The starting design was an 87-residue helical minibinder that lay with its second and third helices against the target, a polyhydroxyalkanoic acid synthase from Xanthomonadales, or possibly one domain of that enzyme.

Target sequence: MPSIDIQRKHGLGLKKARAVVEDIAYAMAERFEFESAWNGDTLLFERSGVRGGIVVAADSVRVHADLGFMLMLMKPAIEDEIRRHLDEHFA

Starting binder sequence: SPEERREARRLTRQIHRAIRSFVRFLRRFIREHRGDPEAVRAAKDMIGTLEFIADLLDWLRGGVAVRDLRGLLRLVRSLKRAVEAAQ

Modelled complex:
Amino acid sequence: MPSIDIQRKHGLGLKKARAVVEDIAYAMAERFEFESAWNGDTLLFERSGVRGGIVVAADSVRVHADLGFMLMLMKPAIEDEIRRHLDEHFA
Amino acid sequence: SPEERREARRLTRQIHRAIRSFVRFLRRFIREHRGDPEAVRAAKDMIGTLEFIADLLDWLRGGVAVRDLRGLLRLVRSLKRAVEAAQ
Repeated sequence: MPSIDIQRKHGLGLKKARAVVEDIAYAMAERFEFESAWNGDTLLFERSGVRGGIVVAADSVRVHADLGFMLMLMKPAIEDEIRRHLDEHFA
Repeated sequence: SPEERREARRLTRQIHRAIRSFVRFLRRFIREHRGDPEAVRAAKDMIGTLEFIADLLDWLRGGVAVRDLRGLLRLVRSLKRAVEAAQ
């Protein structure tokens, strides 16, 4: 089971939701040097210490990630920040 | 509370210092173990993770609880000691 598993409903439809995720992924990749790639409607991402994906549907988005051992102590703060970003972008 | 925020900032500074110290050690370790590609790869992965933690601390804007910051500081210090002992 993933360390992080957060889902949010939205009304954007698939095309707009993919565009929002692409913008988030670009910003995160620039800040944190994530490698990312689309596999269908899932944006896969990884770097040392974390790997996961953002599953995009027409009416929902789901962020899941496995956190490496050292990052688990920061899990609650990471989850709060993910929720805040989802609220801001899928409001 | 103001006291918790002050302690969190103090701990965060200590974690950054511990990470820098560990990364410096790991870079030396890499130079000294060039004939061992598995050890070099593990050391490079550790550097990447440590630098990511440092960036995350800045990005999370003090959202990490003091208890977890204390645990993280102990973890970084303990891992450095363990790698030094195994050298």

The binder's second helix made most of the contact. Its Phe52, Asp55, Leu56 and Trp59 gathered around target Phe32, while its Thr49, Ile53, Leu57 and Leu60 lay along the helical stretch from target Met70 to Glu81. Binder Gly48 formed a backbone hydrogen bond to target Arg47. From the third helix, Leu72 met target Met74, and Leu75 and Leu79 met target Met70.

All structures and binding effects described here were predicted by computation, and none was measured in an experiment. Each variant was built on the running best and compared with it.

## Variant 1: binder position 68

The replacement p.Asp68Trp was strongly disfavored by the calculation. Asp68, in the third helix, had only grazed target Leu73 and Pro76. Tryptophan settled against Pro76, but binder Leu60 lost target Ile78 while binder Leu56 picked it up. The bulky ring may have disturbed the seating of the neighboring helix.

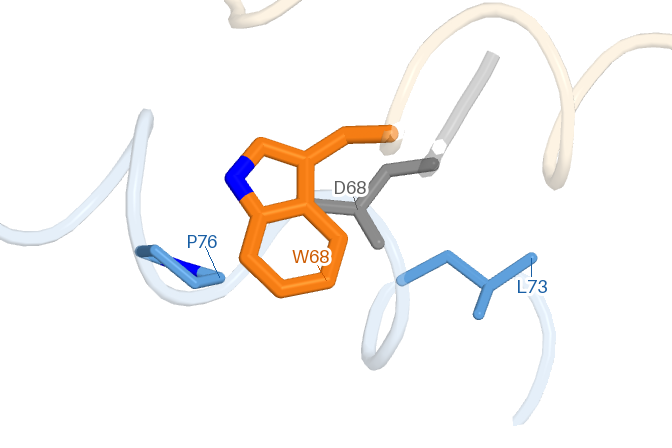
Binder p.Asp68Trp beside target Leu73 and Pro76, with the old side chain in gray, the new one in orange and target residues in blue. Here and below, any dashes link polar atoms that lie close in one sampled model; the text counts only contacts that most of the models share.

## Variant 2: binder position 60

With p.Leu60Ala, the design became a much poorer predicted binder. Leucine had reached from the second helix to target Ala77, Ile78 and Glu81, whereas alanine kept no stable contact. Binder Trp59 also lost target Met28 and His85. A methyl group was probably too short to support this end of the interface.

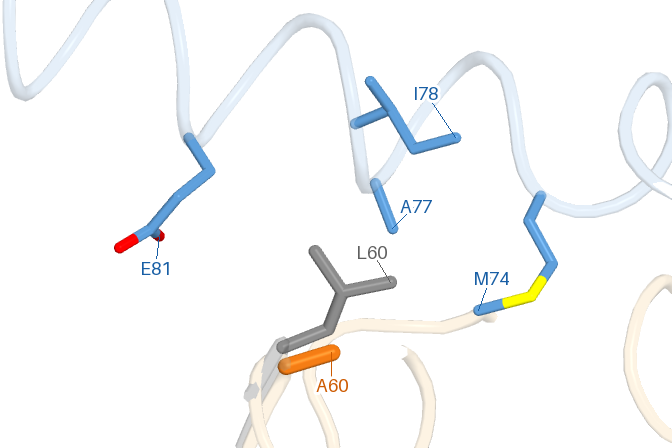
Binder p.Leu60Ala with target Met74, Ala77, Ile78 and Glu81.

## Variant 3: binder positions 57 and 60

Together, p.Leu57Ala and p.Leu60Glu scored far below the running best. The leucines had covered target Met74 and the Ala77 to Glu81 patch, respectively, and without them the binder could not be placed reliably. Lost nonpolar surface and a negative charge near target Glu81 were both plausible causes, but their effects could not be separated.

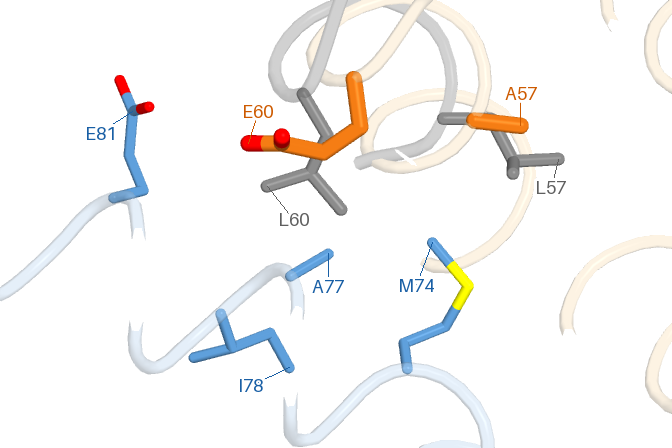
Binder p.Leu57Ala and p.Leu60Glu with target Met74, Ala77, Ile78 and Glu81.

## Variant 4: binder position 48

The calculation disfavored p.Gly48Trp. The backbone hydrogen bond from this second-helix position to target Arg47 survived, and the large side chain found no steady partner of its own. The contacts did not account for the decline.

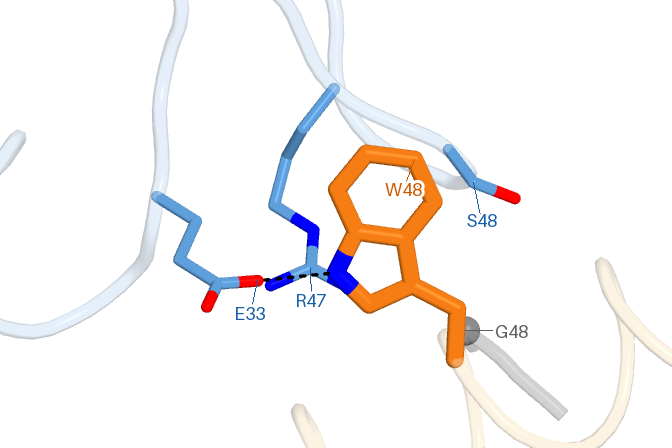
Binder p.Gly48Trp near target Glu33, Arg47 and Ser48.

## Variant 5: binder position 57

The replacement p.Leu57Phe was predicted to be deleterious. Both side chains rested on target Met74, so the ring brought no new partner. Although methionine often packs well with aromatic groups, leucine may simply have fitted this space better.

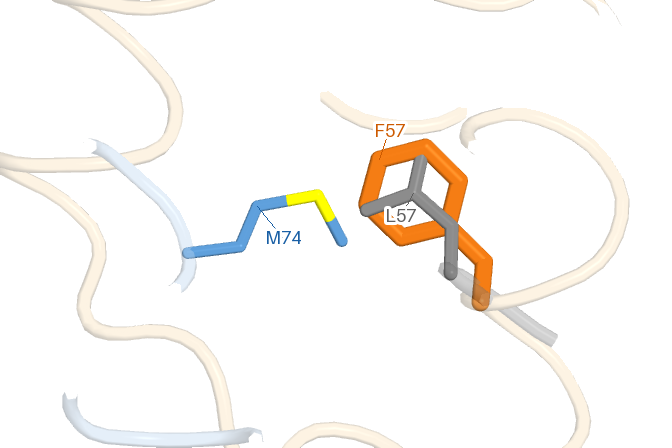
Binder p.Leu57Phe next to target Met74.

## Variant 6: binder position 52

Introducing p.Phe52Leu gave a better predicted binder. Phenylalanine, in the second helix, had touched target Phe32, Phe34, Arg47, Val50 and Leu71, and leucine kept all of these except Phe34. The smaller, more flexible side chain perhaps sat more comfortably in this largely nonpolar pocket, which would make fit more important than reach. This variant became the running best.

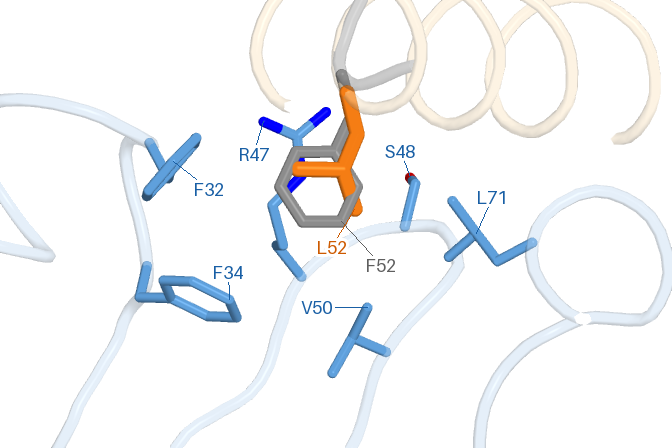
Binder p.Phe52Leu among target Phe32, Phe34, Arg47, Val50 and Leu71.

## Variant 7: binder position 74

The charge reversal p.Arg74Glu was predicted to be neutral. Neither side chain at this third-helix position engaged the target consistently, which probably explained the indifference to charge. Arg74 was retained.

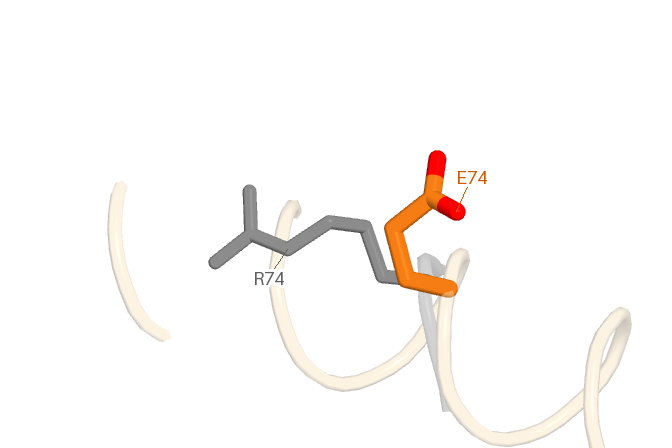
Binder p.Arg74Glu, with no target residue near enough to be drawn.

## Variant 8: binder positions 72 and 75

The pair p.Leu72Gln and p.Leu75Phe scored below the running best. In the third helix, Gln72 exchanged leucine's packing on target Met74 for a hydrogen bond to the backbone of target Met70. Phe75 touched target Phe69 and Met70, as leucine had. The new hydrogen bond may have been poor compensation for lost nonpolar contact, though either replacement could have been responsible.

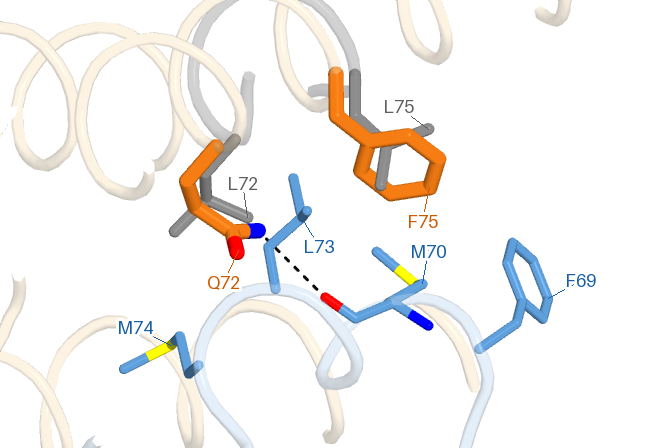
Binder p.Leu72Gln and p.Leu75Phe with target Phe69, Met70, Leu73 and Met74.

## Variant 9: binder position 52

A much poorer predicted binder resulted from p.Leu52Glu. Glutamate stayed against target Arg47 but gave up target Phe32, Val50 and Leu71, and the backbone hydrogen bond from binder Gly48 to Arg47 disappeared. Despite the positive charge nearby, no salt bridge appeared. A carboxylate is costly to remove from water and presumably could not substitute for leucine in this pocket.

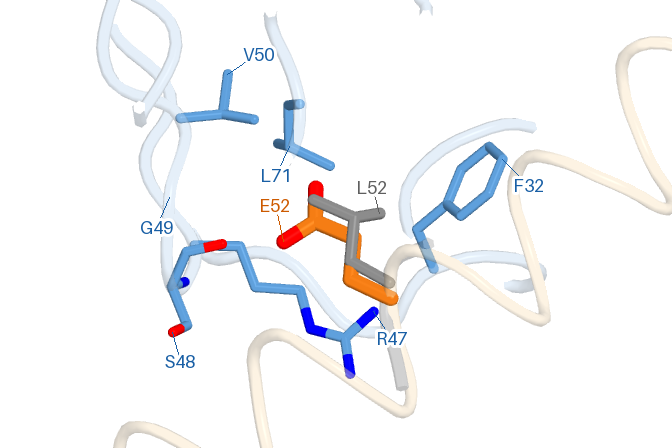
Binder p.Leu52Glu with target Phe32, Arg47, Val50 and Leu71.

## Variant 10: binder position 52

The replacement p.Leu52Pro was predicted to be strongly deleterious. Of leucine's partners, proline kept only target Arg47, and binder Arg61 came close to the like charge of target Arg84. Proline probably left the pocket underfilled and, lacking a backbone NH, may also have distorted the second helix.

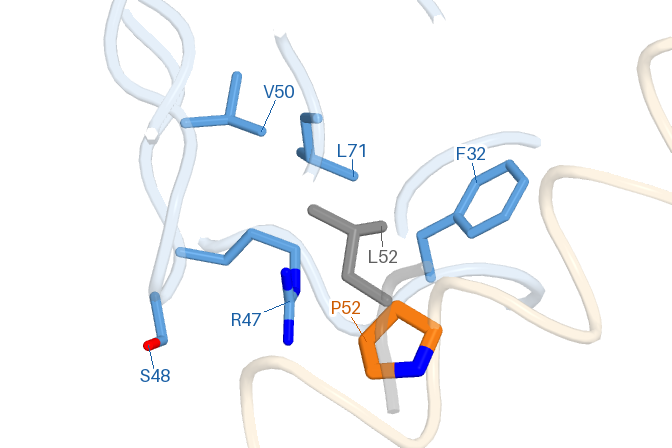
Binder p.Leu52Pro with target Phe32, Arg47, Val50 and Leu71.

## Variant 11: binder position 53

The calculation heavily disfavored p.Ile53Tyr. Tyrosine preserved isoleucine's packing on target Met70, Leu71 and Met74 and added a hydrogen bond to the Met70 backbone. Nearby, binder Thr49 gained a hydrogen bond to target Ser48, while binder Leu50 lost target Met70. These shifts suggested that the interface had to rearrange around the larger ring, at a cost the extra bonds did not repay.

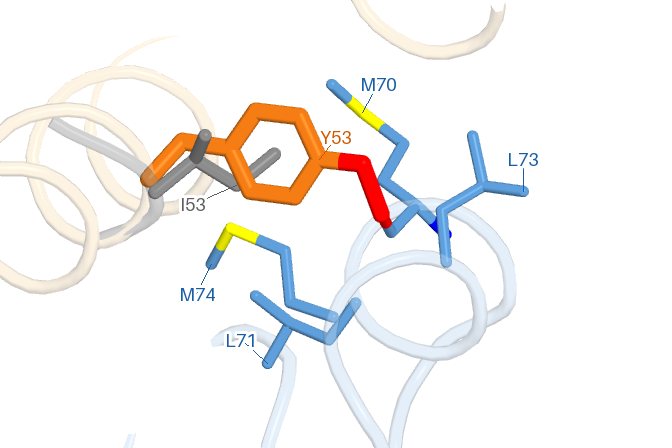
Binder p.Ile53Tyr against target Met70, Leu71, Leu73 and Met74.

## Variant 12: binder position 56

With p.Leu56Lys, the design scored far below the running best. Leucine had spanned target Phe32 and Met74 from the middle of the second helix, and the lysine variant yielded no trustworthy binding arrangement. Burying a charge in such nonpolar surroundings was the likely difficulty.

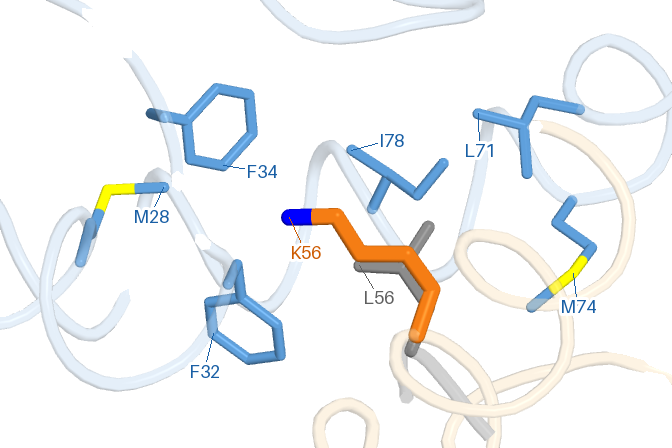
Binder p.Leu56Lys among target Met28, Phe32, Phe34, Leu71, Met74 and Ile78.

## Variant 13: binder positions 49 and 75

Combining p.Thr49Asp with p.Leu75Val was predicted to be highly deleterious. Asp49, in the second helix, left target Met70 and formed hydrogen bonds to Ser48 and the Gly49 backbone in a target loop. Val75 kept target Met70 but traded Phe69 for Leu73, and binder Leu56 lost target Met74. Thinner cover over the methionines may have mattered, though neither replacement was tested alone.

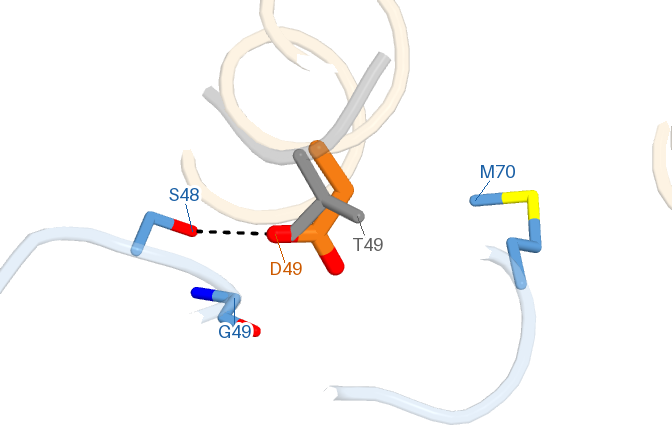
Binder p.Thr49Asp with target Ser48, Gly49 and Met70.

## Variant 14: binder positions 59 and 68

The double replacement p.Trp59Phe and p.Asp68Asn was favored by the calculation. Phe59 kept target Phe32 and Glu81 while releasing tryptophan's contacts with target Met28, Arg31 and His85. Where Asp68 had merely brushed target Leu73, Asn68 formed a hydrogen bond to its backbone. An amide can donate to a backbone carbonyl, as a carboxylate cannot, and the smaller ring may have been easier to accommodate. The credit could not be divided, and both replacements joined Leu52 in the running best.

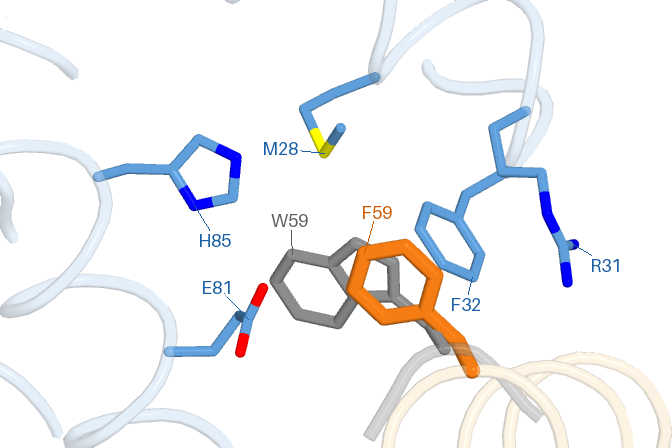
Binder p.Trp59Phe with target Met28, Arg31, Phe32, Glu81 and His85.

## Variant 15: binder position 56

The isomeric replacement p.Leu56Ile produced a far poorer predicted binder. Isoleucine kept target Phe32 and Met74 and added Ile78, but binder Leu52 lost target Leu71. Because isoleucine branches closer to the backbone, it may have altered how the helix sat. Taken with the lysine result, this suggested that position 56 depended on shape as well as nonpolar character.

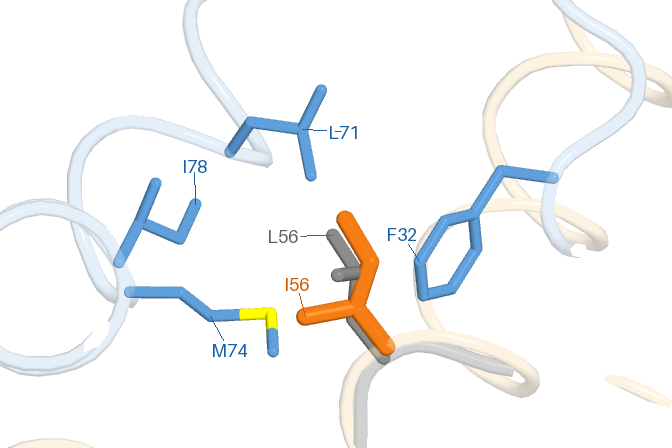
Binder p.Leu56Ile with target Phe32, Leu71, Met74 and Ile78.

## Variant 16: binder position 23

With p.Val23Ile, the design scored about level with the running best. This position lay in the first helix, where neither residue made lasting contact with the target, so the extra methylene apparently mattered little. Val23 stayed.

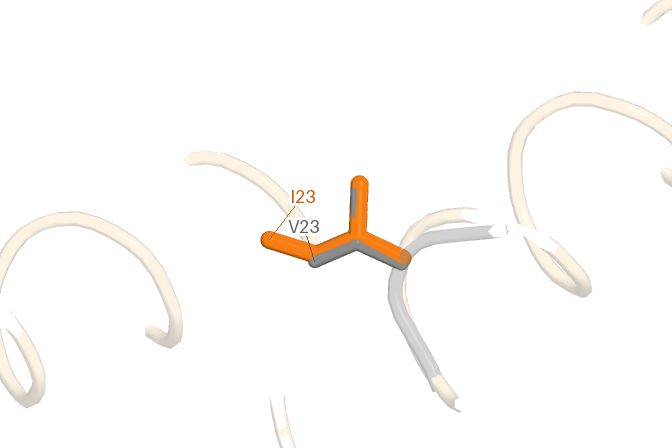
Binder p.Val23Ile, too far from the target for any target residue to be drawn.

## Variant 17: binder position 75

The replacement p.Leu75Arg was disfavored by the calculation. Arginine still lay on target Phe69 and Met70, reached Leu73 and formed a hydrogen bond to the Phe69 backbone. However, binder Met46 and Leu50 lost target Met70, and binder Leu79 lost target Phe69. The long, charged side chain seemed to gain its contacts at its neighbors' expense.

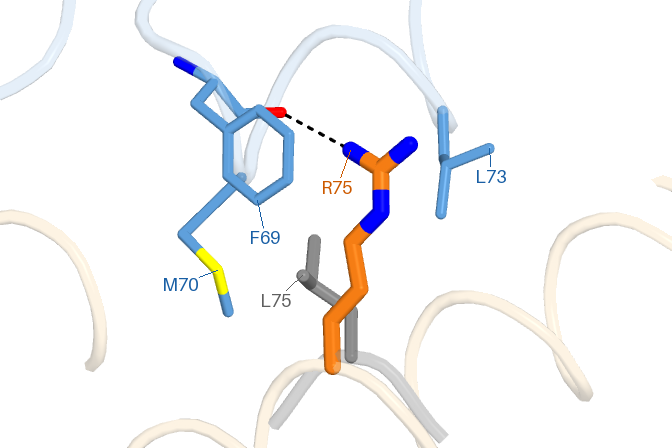
Binder p.Leu75Arg with target Phe69, Met70 and Leu73.

## Variant 18: binder positions 46 and 68

Made together, p.Met46Phe and p.Asn68Val gave a much poorer predicted binder. Phe46, in the second helix, touched target Met70 as methionine had. Val68 rested on target Leu73 but lost the hydrogen bond to its backbone. That loss was consistent with a preference for a small polar residue at position 68, although added bulk at position 46 could also have contributed.

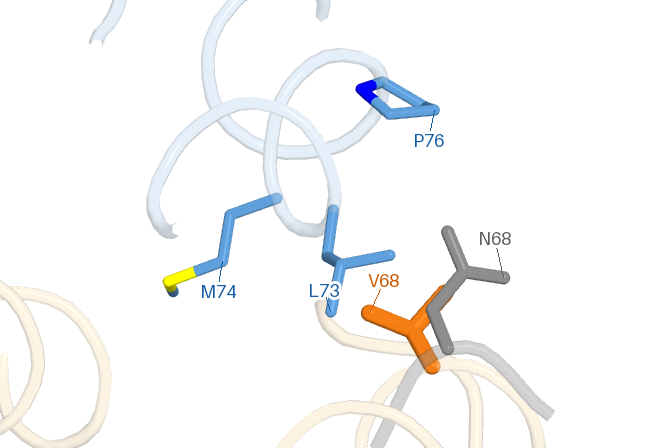
Binder p.Asn68Val with target Leu73, Met74 and Pro76.

## Variant 19: binder positions 56 and 59

The combination of p.Leu56Trp and p.Phe59Tyr scored far below the running best. Trp56 kept target Phe32 and reached Phe34 and Ile78, but let go of Met74. Tyr59 kept target Phe32, added Arg31 and formed hydrogen bonds to Glu81 and His85. The sensitivity of position 56 in other variants made tryptophan the likelier cause, without excluding tyrosine.

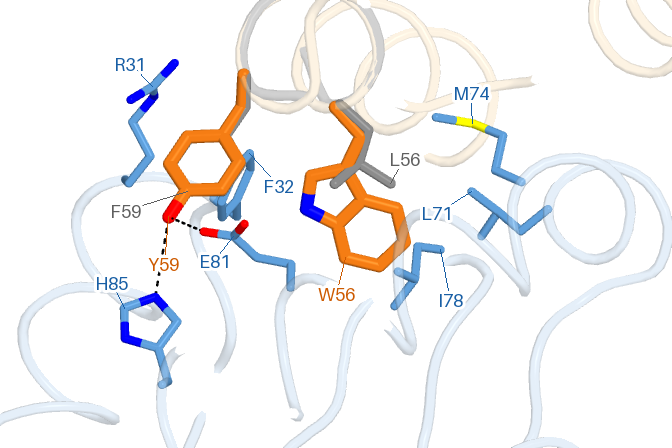
Binder p.Leu56Trp and p.Phe59Tyr with target Arg31, Phe32, Met74, Ile78, Glu81 and His85.

## The final design and the target's preferences

The overall best was variant 14, carrying p.Phe52Leu, p.Trp59Phe and p.Asp68Asn. It was a far better predicted binder than the starting design, and its interface was modelled with confidence.

Final binder sequence: SPEERREARRLTRQIHRAIRSFVRFLRRFIREHRGDPEAVRAAKDMIGTLELIADLLDFLRGGVAVRNLRGLLRLVRSLKRAVEAAQ

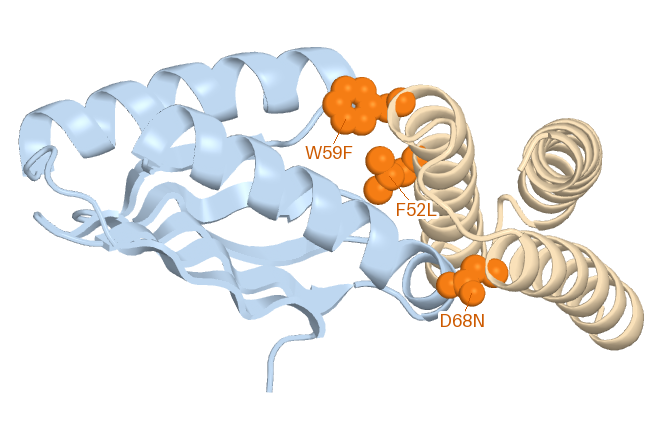
The whole final complex, with the target in pale blue, the binder in pale orange and the side chains that differ from the start as orange spheres.

The predictions favored a closely fitted nonpolar face of mostly medium-sized side chains. At its center, binder Leu52 and Leu56 met target Phe32, while binder Ile53, Leu56, Leu57 and Leu72 covered target Met74. Binder Leu60 held the end near target Ala77 and Glu81. Binder Met46, Thr49, Leu50, Ile53, Leu75 and Leu79 surrounded target Met70, although not all were tested individually.

Toward the edges, the calculation favored keeping binder Gly48, with its backbone bond to target Arg47. It also favored, as a pair, phenylalanine at binder position 59 against target Phe32 and Glu81, and asparagine at position 68 bonded to the target Leu73 backbone. The replacements tried at binder positions 23 and 74, away from the target, made little difference.

The predictions argued against larger aromatic rings at binder positions 48, 53, 57 and 68, charges at 52, 56 and 75, proline at 52, truncation at 60, and even isoleucine at 56. New hydrogen bonds did not rescue variants that disturbed the surrounding packing, so the favored approach was to preserve the nonpolar fit around target Phe32, Met70 and Met74 and add polar contacts only where they left it intact.